Editing a nanobody against a bacterial DUF6883 domain-containing protein

The target, a bacterial DUF6883 domain-containing protein: MKLPHADRLEIPKAKVVEYLLSSTHRAGRGKAGFFSAFGFQVSSWEALADALRQQARDNAVTLSEDTPFGTRYVIEGPLAASNGRQLQVRTVWFIDEGGQVPRFVTAYPLKRRMP

The starting nanobody, numbered sequentially rather than by an antibody scheme: EVQLVESGGGLVQPGGSLRLSCAASGRTSSIIETGWFRQAPGQEREFVALITDDGSYTDYSDSAKGRFTISRDNAKNTVYLQMNSLKPEDTGVYFCAARGRDSVDYDYWGQGTQVTVSS

Structure prediction before any mutation:
């Protein structure tokens, strides 16, 4: 199953610039180190935003969970970096109750589960 | 809207262990990330560990890695920090904090629990 309304993904700039790519965020630096190691930079934050949208469109929903306020969707799969490299990431999206726009919640690296 | 209550702090000898608990109440379904921070006297509050709401991602500070383990029990809306091999440098007030799905930073904070590692 694919994310509903995946043509309308909404990603707030602040989540990309001030958390995912922020070297100064007190809890987000690990994620920022991960994304920056694959060439994503604050100055071109749109590249990461576009990669997150594409990851969500190209991969099946791994988990969906209803809440009193809407539905949470988890998508696991590769995120394309520059130069053709791919990162395994989990992205989380939320569609408000009665809404039709998946809003970006967060993203983080997938840890390998293989030996 | 979200309330966080820490417990489990105390006095322990070097090399000892403690388990901290962070119980969440209120509108907890909006929480996407819970973390532990600590503050030693005269120091700024520092990151210790975080866990996502589904438990699938954790991260630790360099000083915590290998000694501390963050975990969660969703049925109880509680996040734990197991602290092993404690050192005097781990002394401080430990705060639980939570980040909501619409937030960039941690919006909800507990009042803290004291951990003292001393012989």
């Amino acid at each position: 199953m694919k994310l509903p309304h995946a043509d309308r993904l909404e990603i707030p700039k602040a989540k990309v610039v001030e958390y995912l790519l922020s070297s100064t965020h007190r809890a987000g630096r690990g994620k920022a180190g991960f994304f920056s190691a694959f060439g994503f930079q604050v100055s071109s934050w749109e590249a990461l935003a576009d990669a997150l949208r594409q990851q969500a469109r190209d991969n099946a929903v791994t988990l969906s969970e209803d809440t009193p306020f809407g539905t949470r969707y988890v998508i696991e799969g590769p995120l394309a970096a520059s130069n053709g490299r791919q990162l395994q990431v989990r992205t989380v999206w939320f569609i408000d109750e009665g809404g039709q726009v998946p809003r970006f919640v967060t993203a983080y690296p997938l840890k390998r589960r293989m030996p | 809207e979200v309330q966080l209550v820490e417990s489990g702090g105390g006095l322990v000898q070097p090399g000892g262990s403690l388990r901290l608990s962070c119980a969440a109440s209120g509108r907890t379904s909006s929480i996407i990330e819970t973390g532990w921070f600590r503050q030693a006297p005269g120091q700024e509050r520092e990151f210790v560990a975080l866990i996502t709401d589904d438990g699938s991602y954790t991260d630790y500070s360099d000083s915590a890695k290998g000694r501390f383990t963050i975990s969660r029990d969703n049925a109880k809306n509680t996040v734990y920090l197991q602290m092993n091999s404690l050192k005097p440098e781990d002394t401080g007030v430990y705060f639980c904090a939570a980040r909501g799905r619409d937030s960039v930073d941690y919006d909800y904070w507990g009042q803290g629990t004291q951990v003292t590692v001393s012989s």

Every structure and outcome here was predicted by a model, and none was tested by experiment.

1. Y57→N + Y106→H gave a large predicted loss against the starting design. In the binder's CDR2, Y57 had rested against target K31, Y108 and P109, while Y106 in CDR3 had covered target A27. With smaller polar residues at both sites, the model could not place the nanobody reliably. Lost packing surface was a plausible cause, though neither edit could be singled out. The starting design remained the incumbent.

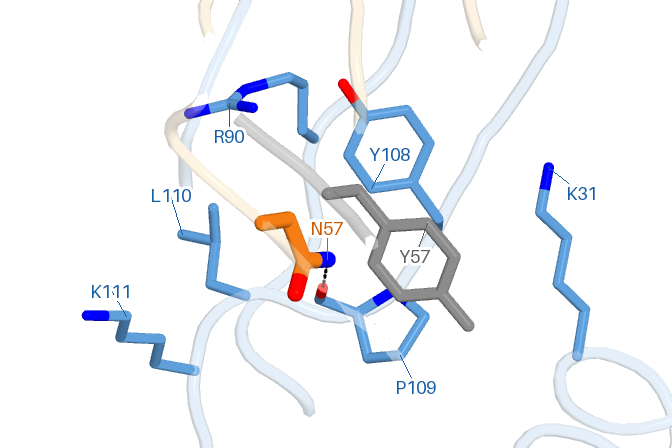
Binder Y57→N near target K31, Y108 and P109, with the old side chain gray, the new one orange and target residues blue. In every panel, a dashed line is a polar contact in that particular model; the text follows the consensus of the predictions, so the two can differ.

2. With L50→Q + G100→L, computed binding went up. Binder L50 in CDR2 had simply leaned on target A27, whereas the glutamine amide hydrogen-bonded to the A27 backbone and to target Y19. Binder position 100 made no lasting contact in either form. Nearby, binder D105 replaced V104 as a hydrogen-bond partner of target H25. The glutamine may have suited its polar surroundings, but an indirect effect of L100 was also possible. Both edits were kept.

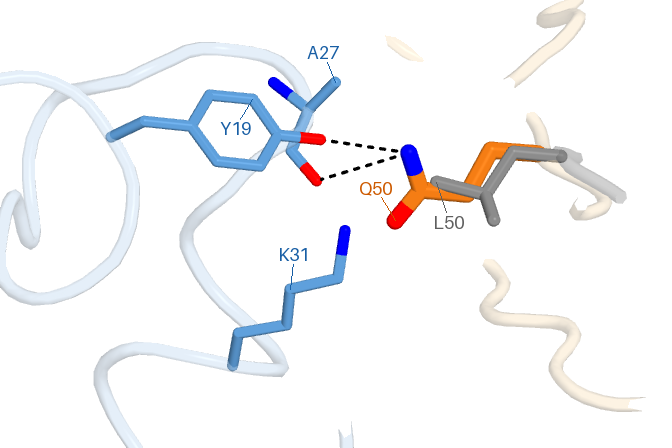
Binder L50→Q beside target Y19, A27 and K31.

3. T28→I + S29→T + R99→I produced a large predicted gain. Binder R99 in CDR3 had packed against target Y19 and hydrogen-bonded to T106, but it also held a positive charge near target K31. Isoleucine only grazed Y19, so relief of repulsion may have outweighed the lost bond. In CDR1, the new T29 met target T67, while position 28 stayed out of steady contact. The credit could not be divided, and all three edits entered the incumbent.

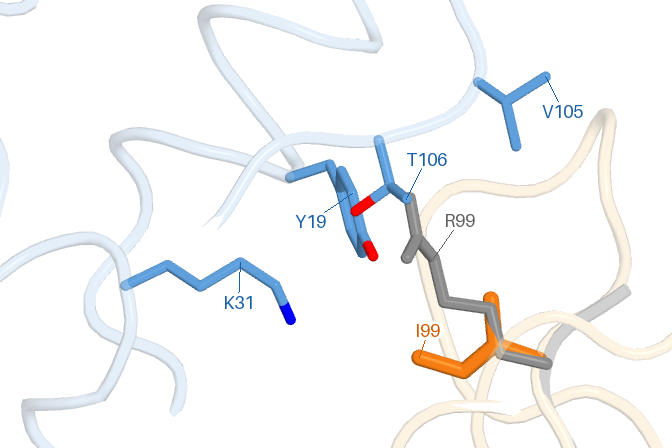
Binder R99→I among target Y19, K31, V105 and T106.

4. S56→G + D59→N made the nanobody more likely to bind, by the model. Binder S56 gave up hydrogen bonds to target R90 and Y108, and position 59 only brushed target A27 and G30 before and after. These CDR2 contacts did not explain the gain, although glycine might have eased the loop's turn. In CDR3, binder D105 gained a hydrogen bond to the backbone of target R26, and Y106 settled against that arginine. This variant became the incumbent.

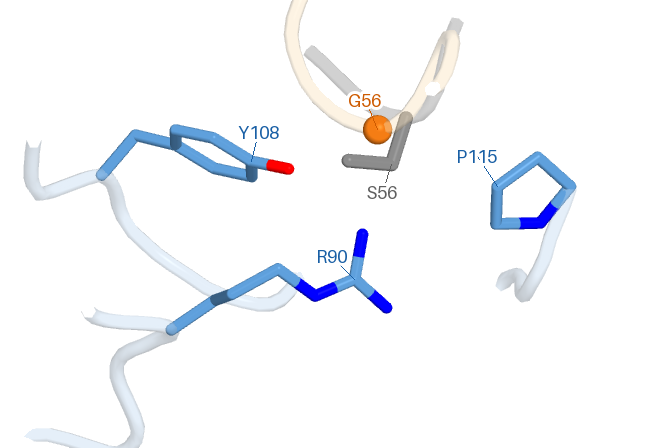
Binder S56→G with target R90, Y108 and P115.

5. After G56→I + R101→G, computed binding fell steeply. The long side chain of binder R101 in CDR3 had lain across target F94 and V105, and glycine retained only the backbone hydrogen bond to target K15. Salt bridges from binder D54 to target R72 and from binder D102 to target R103 also disappeared. New packing of binder I56 against target R90 and Y108 did not compensate and may itself have displaced CDR2. Neither edit was kept.

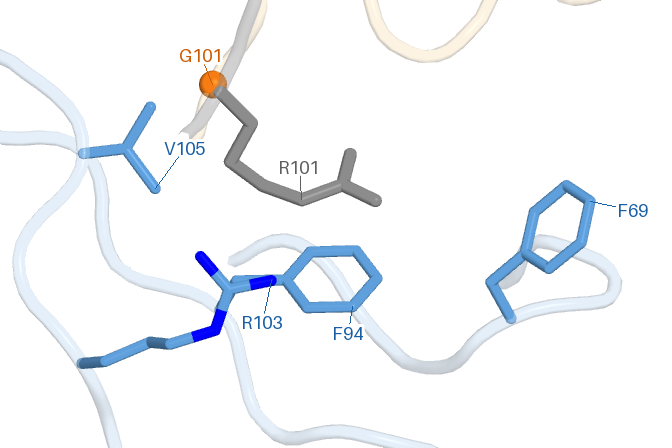
Binder R101→G facing target F69, F94, R103 and V105.

6. T58→E + R101→W brought a predicted loss. Tryptophan kept the backbone bond to target K15 and removed a like charge near target R103, but it lay against R103 instead of F94 and V105. Binder D102 also lost its salt bridge to that arginine. In CDR2, the edit at 58 ended a faint contact with target K111. Arginine's reach and flexibility may have mattered more than its awkward charge, and the incumbent stood.

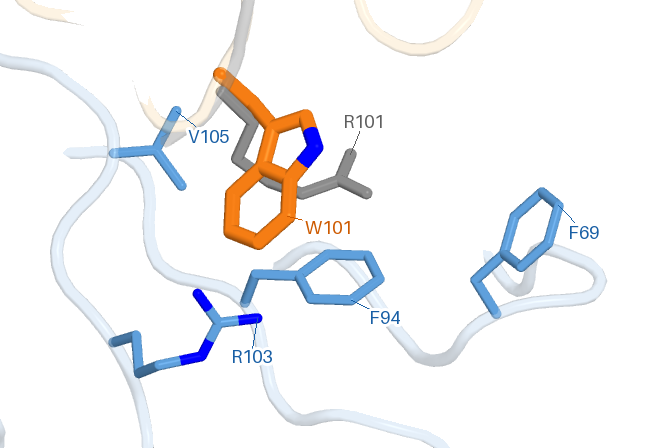
Binder R101→W next to target F94, R103 and V105.

7. D53→G + D54→Y + Y57→R left the nanobody far less likely to bind, by the model. In the incumbent, D53 and D54 formed salt bridges with target R72, and D54 also paired with target R90 and hydrogen-bonded to Y108. The edits removed both acids and replaced the ring beside target K31 with a positive charge. No dependable binding mode emerged, plausibly because CDR2 no longer complemented this basic surface. The variant was discarded.

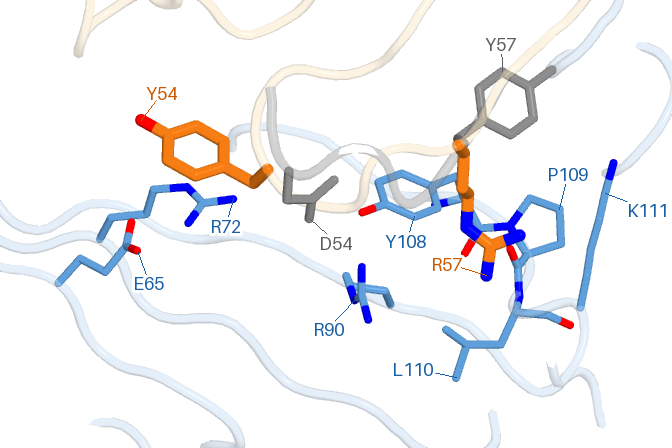
Binder D54→Y + Y57→R laid onto the incumbent's pose, near target R72, R90, Y108 and P109.

8. I32→M + I99→N left computed binding about level. Binder I32 in CDR1 had touched target V105, and the longer methionine reached Y19 and T106 as well. Binder N99, like isoleucine, only skimmed target Y19 and H25. Unless the edits offset each other, position 99 did not need to be hydrophobic, which fitted the charge explanation in trial 3. The added contacts brought no clear advantage, and the incumbent was retained.

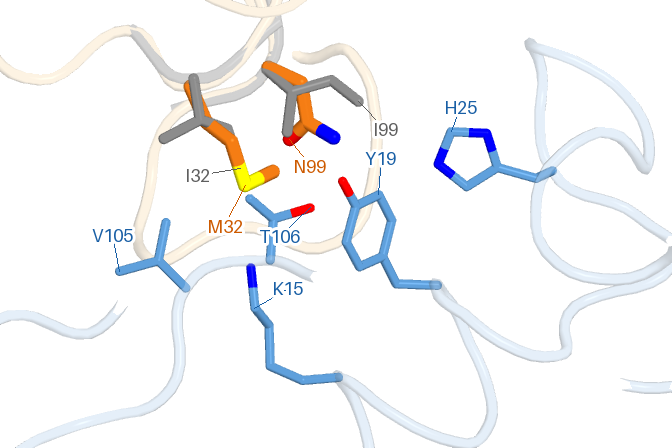
Binder I32→M + I99→N with target Y19, H25, V105 and T106.

9. For T29→A + Y57→W + T58→W, the prediction was essentially unchanged. Binder W57 preserved the tyrosine's packing against target K31, Y108 and P109 and added G30, suggesting that another large aromatic could serve there. Binder W58 reached target R113 and M114, while A29 let go of target T67. These changes may have cancelled or may each have mattered little. None was carried forward.

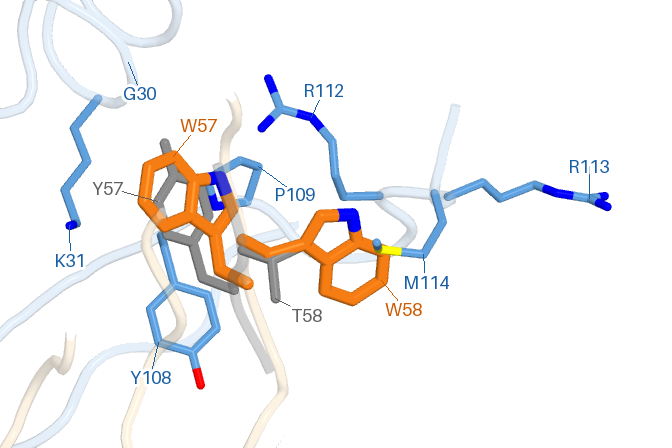
Binder Y57→W + T58→W alongside target G30, K31, Y108, P109, R113 and M114.

10. E33→L + G56→S caused a large predicted loss. Binder E33 in CDR1 had formed a salt bridge with target K31 and had both packed against and hydrogen-bonded to target Y19. Leucine could supply neither polar interaction, and the model found no convincing complex. Because serine at 56 had been tolerated in earlier incumbents, the missing glutamate was the likelier cause. Both edits were dropped.

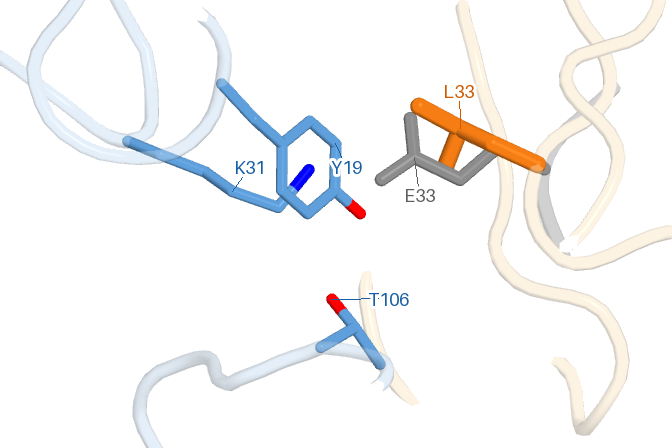
Binder E33→L superimposed on the incumbent's pose, with target Y19, K31 and T106.

11. With E33→S + I99→L, computed binding went sharply down, and the nanobody's placement became uncertain. Serine was polar, but lacked the charge and length with which binder E33 engaged target K31 and Y19. Binder I99 had made only glancing contact with target Y19 and H25, so suspicion again fell mainly on position 33. The incumbent stayed.

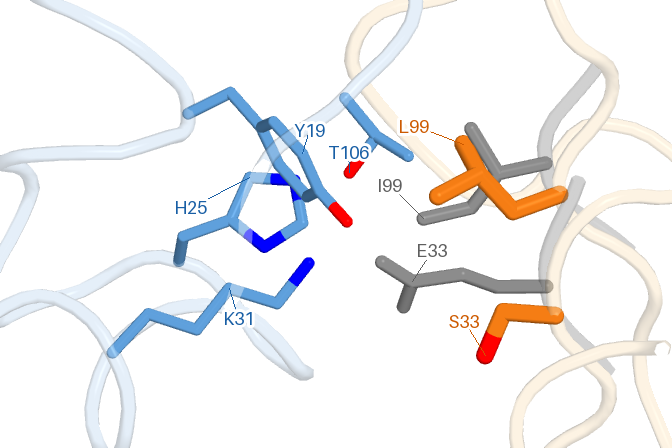
Binder E33→S + I99→L near target Y19, H25, K31 and T106.

12. G55→D + Y57→R made binding much less likely, by the model, which settled on no trustworthy arrangement. As in trial 7, arginine replaced the ring lying against target K31, Y108 and P109, perhaps trading good packing for repulsion. Binder G55 had no stable target contact, but replacing it could have strained the CDR2 turn. The pair was rejected.

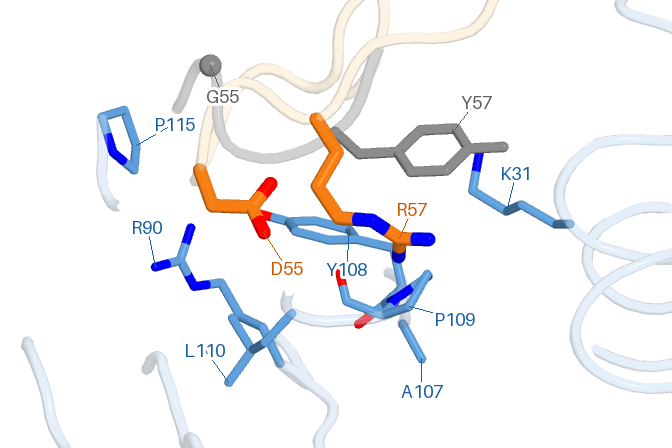
Binder G55→D + Y57→R laid onto the incumbent's pose, beside target K31, R90, Y108 and P109.

13. E33→D + G55→R + Y106→W led to a heavy predicted loss, with no reliable structure for the complex. Aspartate kept the charge of binder E33 but may have been too short to engage target Y19 and K31. Tryptophan enlarged the binder ring against target H25 and R26, and arginine replaced a flexible glycine in CDR2. Any of these could have contributed, and the incumbent was left as it was.

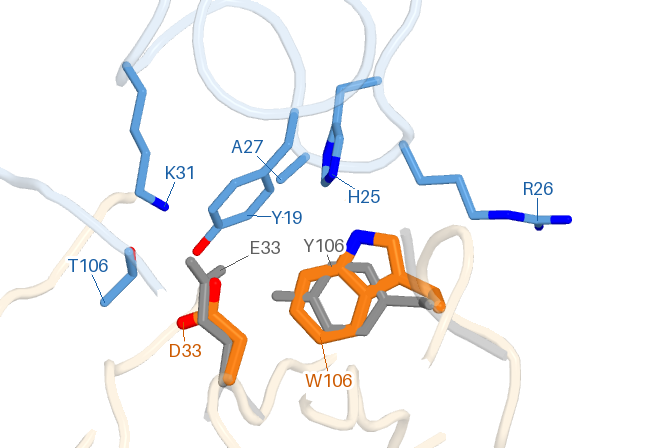
Binder E33→D + Y106→W overlaid on the incumbent's pose, with target Y19, H25, R26 and K31.

14. D53→N + D105→S lowered computed binding. Binder N53 lost the salt bridge to target R72, and S105 lost the aspartate's packing and hydrogen bonds at target H25 and R26. Binder Y106 and framework W109 also slipped off R26, with Y106 picking up target A27. At least one of the acids therefore seemed useful, and both were retained.

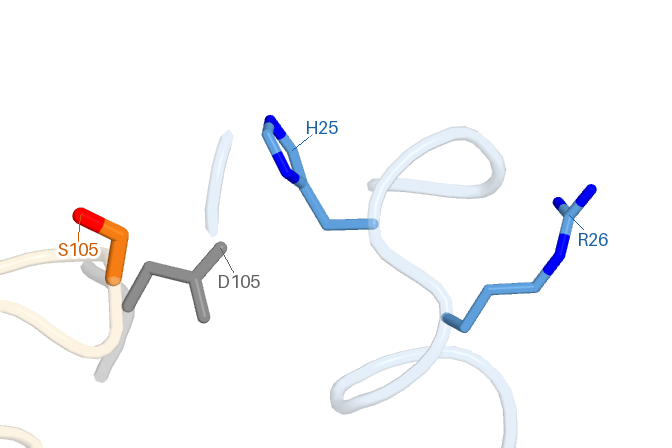
Binder D105→S beside target H25 and R26.

15. I99→V + Y106→L resulted in a large predicted loss, and the model could no longer position the binder with confidence. Valine shortened a side chain that had scarcely reached target Y19 and H25. Leucine removed the ring that had lain against target H25 and R26. The ring seemed the greater sacrifice, since flat aromatic faces pack well against histidine and arginine, but it was not tested alone. The incumbent held.

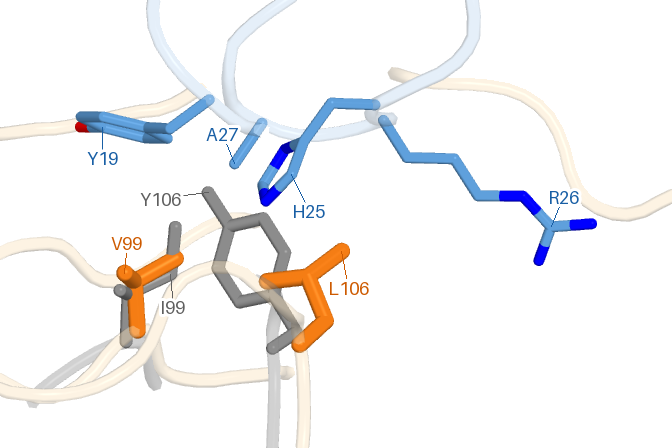
Binder I99→V + Y106→L among target Y19, H25, R26 and A27.

16. With G55→I + G56→S, the nanobody was less likely to bind, by the model. Binder S56 recovered its hydrogen bonds to target R90 and Y108, while I55, like the glycine before it, found no steady partner. The contacts did not account for the loss. Together with trial 4, it suggested that backbone freedom in this turn was worth more than those bonds. The edits were not adopted.

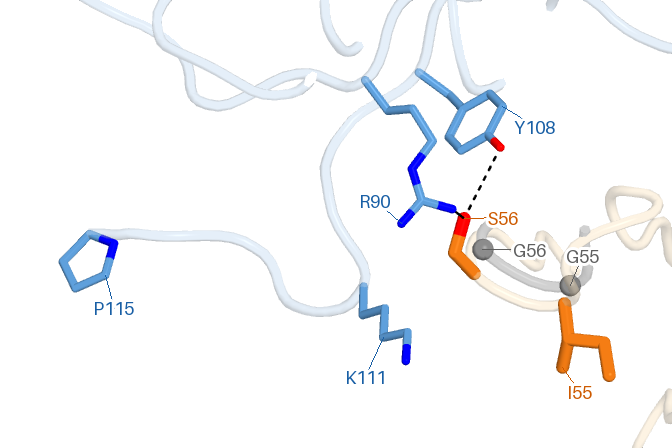
Binder G55→I + G56→S near target R90, Y108, K111 and P115.

The best design overall was the incumbent from trial 4, a large predicted gain over the start. It carried T28→I + S29→T + L50→Q + S56→G + D59→N + R99→I + G100→L.

Its sequence: EVQLVESGGGLVQPGGSLRLSCAASGRITSIIETGWFRQAPGQEREFVAQITDDGGYTNYSDSAKGRFTISRDNAKNTVYLQMNSLKPEDTGVYFCAAILRDSVDYDYWGQGTQVTVSS

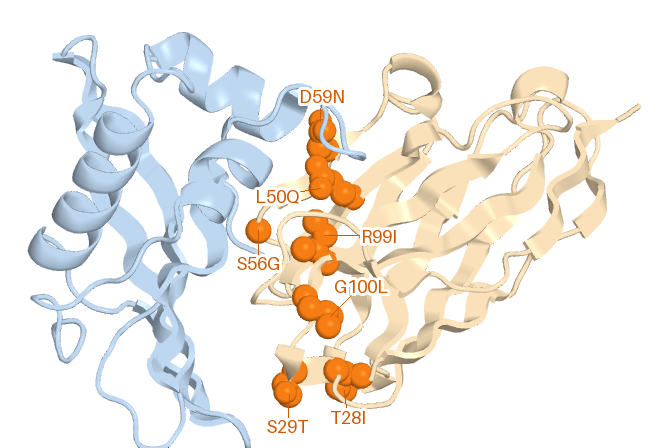
The whole final complex, with the target pale blue, the binder pale orange and side chains that differ from the start as orange spheres.

Against this target, the predictions favored acids facing its basic residues, supported by aromatic packing. Binder position 33 did best as glutamate, reaching target Y19 and K31. Binder D53 and D54 served the patch formed by target R72 and R90, D102 paired with target R103, and D105 held the target loop at H25 and R26. The model preferred tyrosine or tryptophan at binder 57, against target K31, Y108 and P109, and tyrosine at 106, against target H25 and R26. It also favored the long arginine at binder 101, across target F94 and V105, along with glycines at 55 and 56 and an uncharged residue at 99.

The changes to avoid, by the model, were neutralizing the binder's acids, shortening E33, adding positive charge near target K31, removing the aromatic rings or R101, and crowding the CDR2 turn. Extra contacts alone did not ensure a predicted gain. Because every trial combined edits, each preference for a single position remained an inference.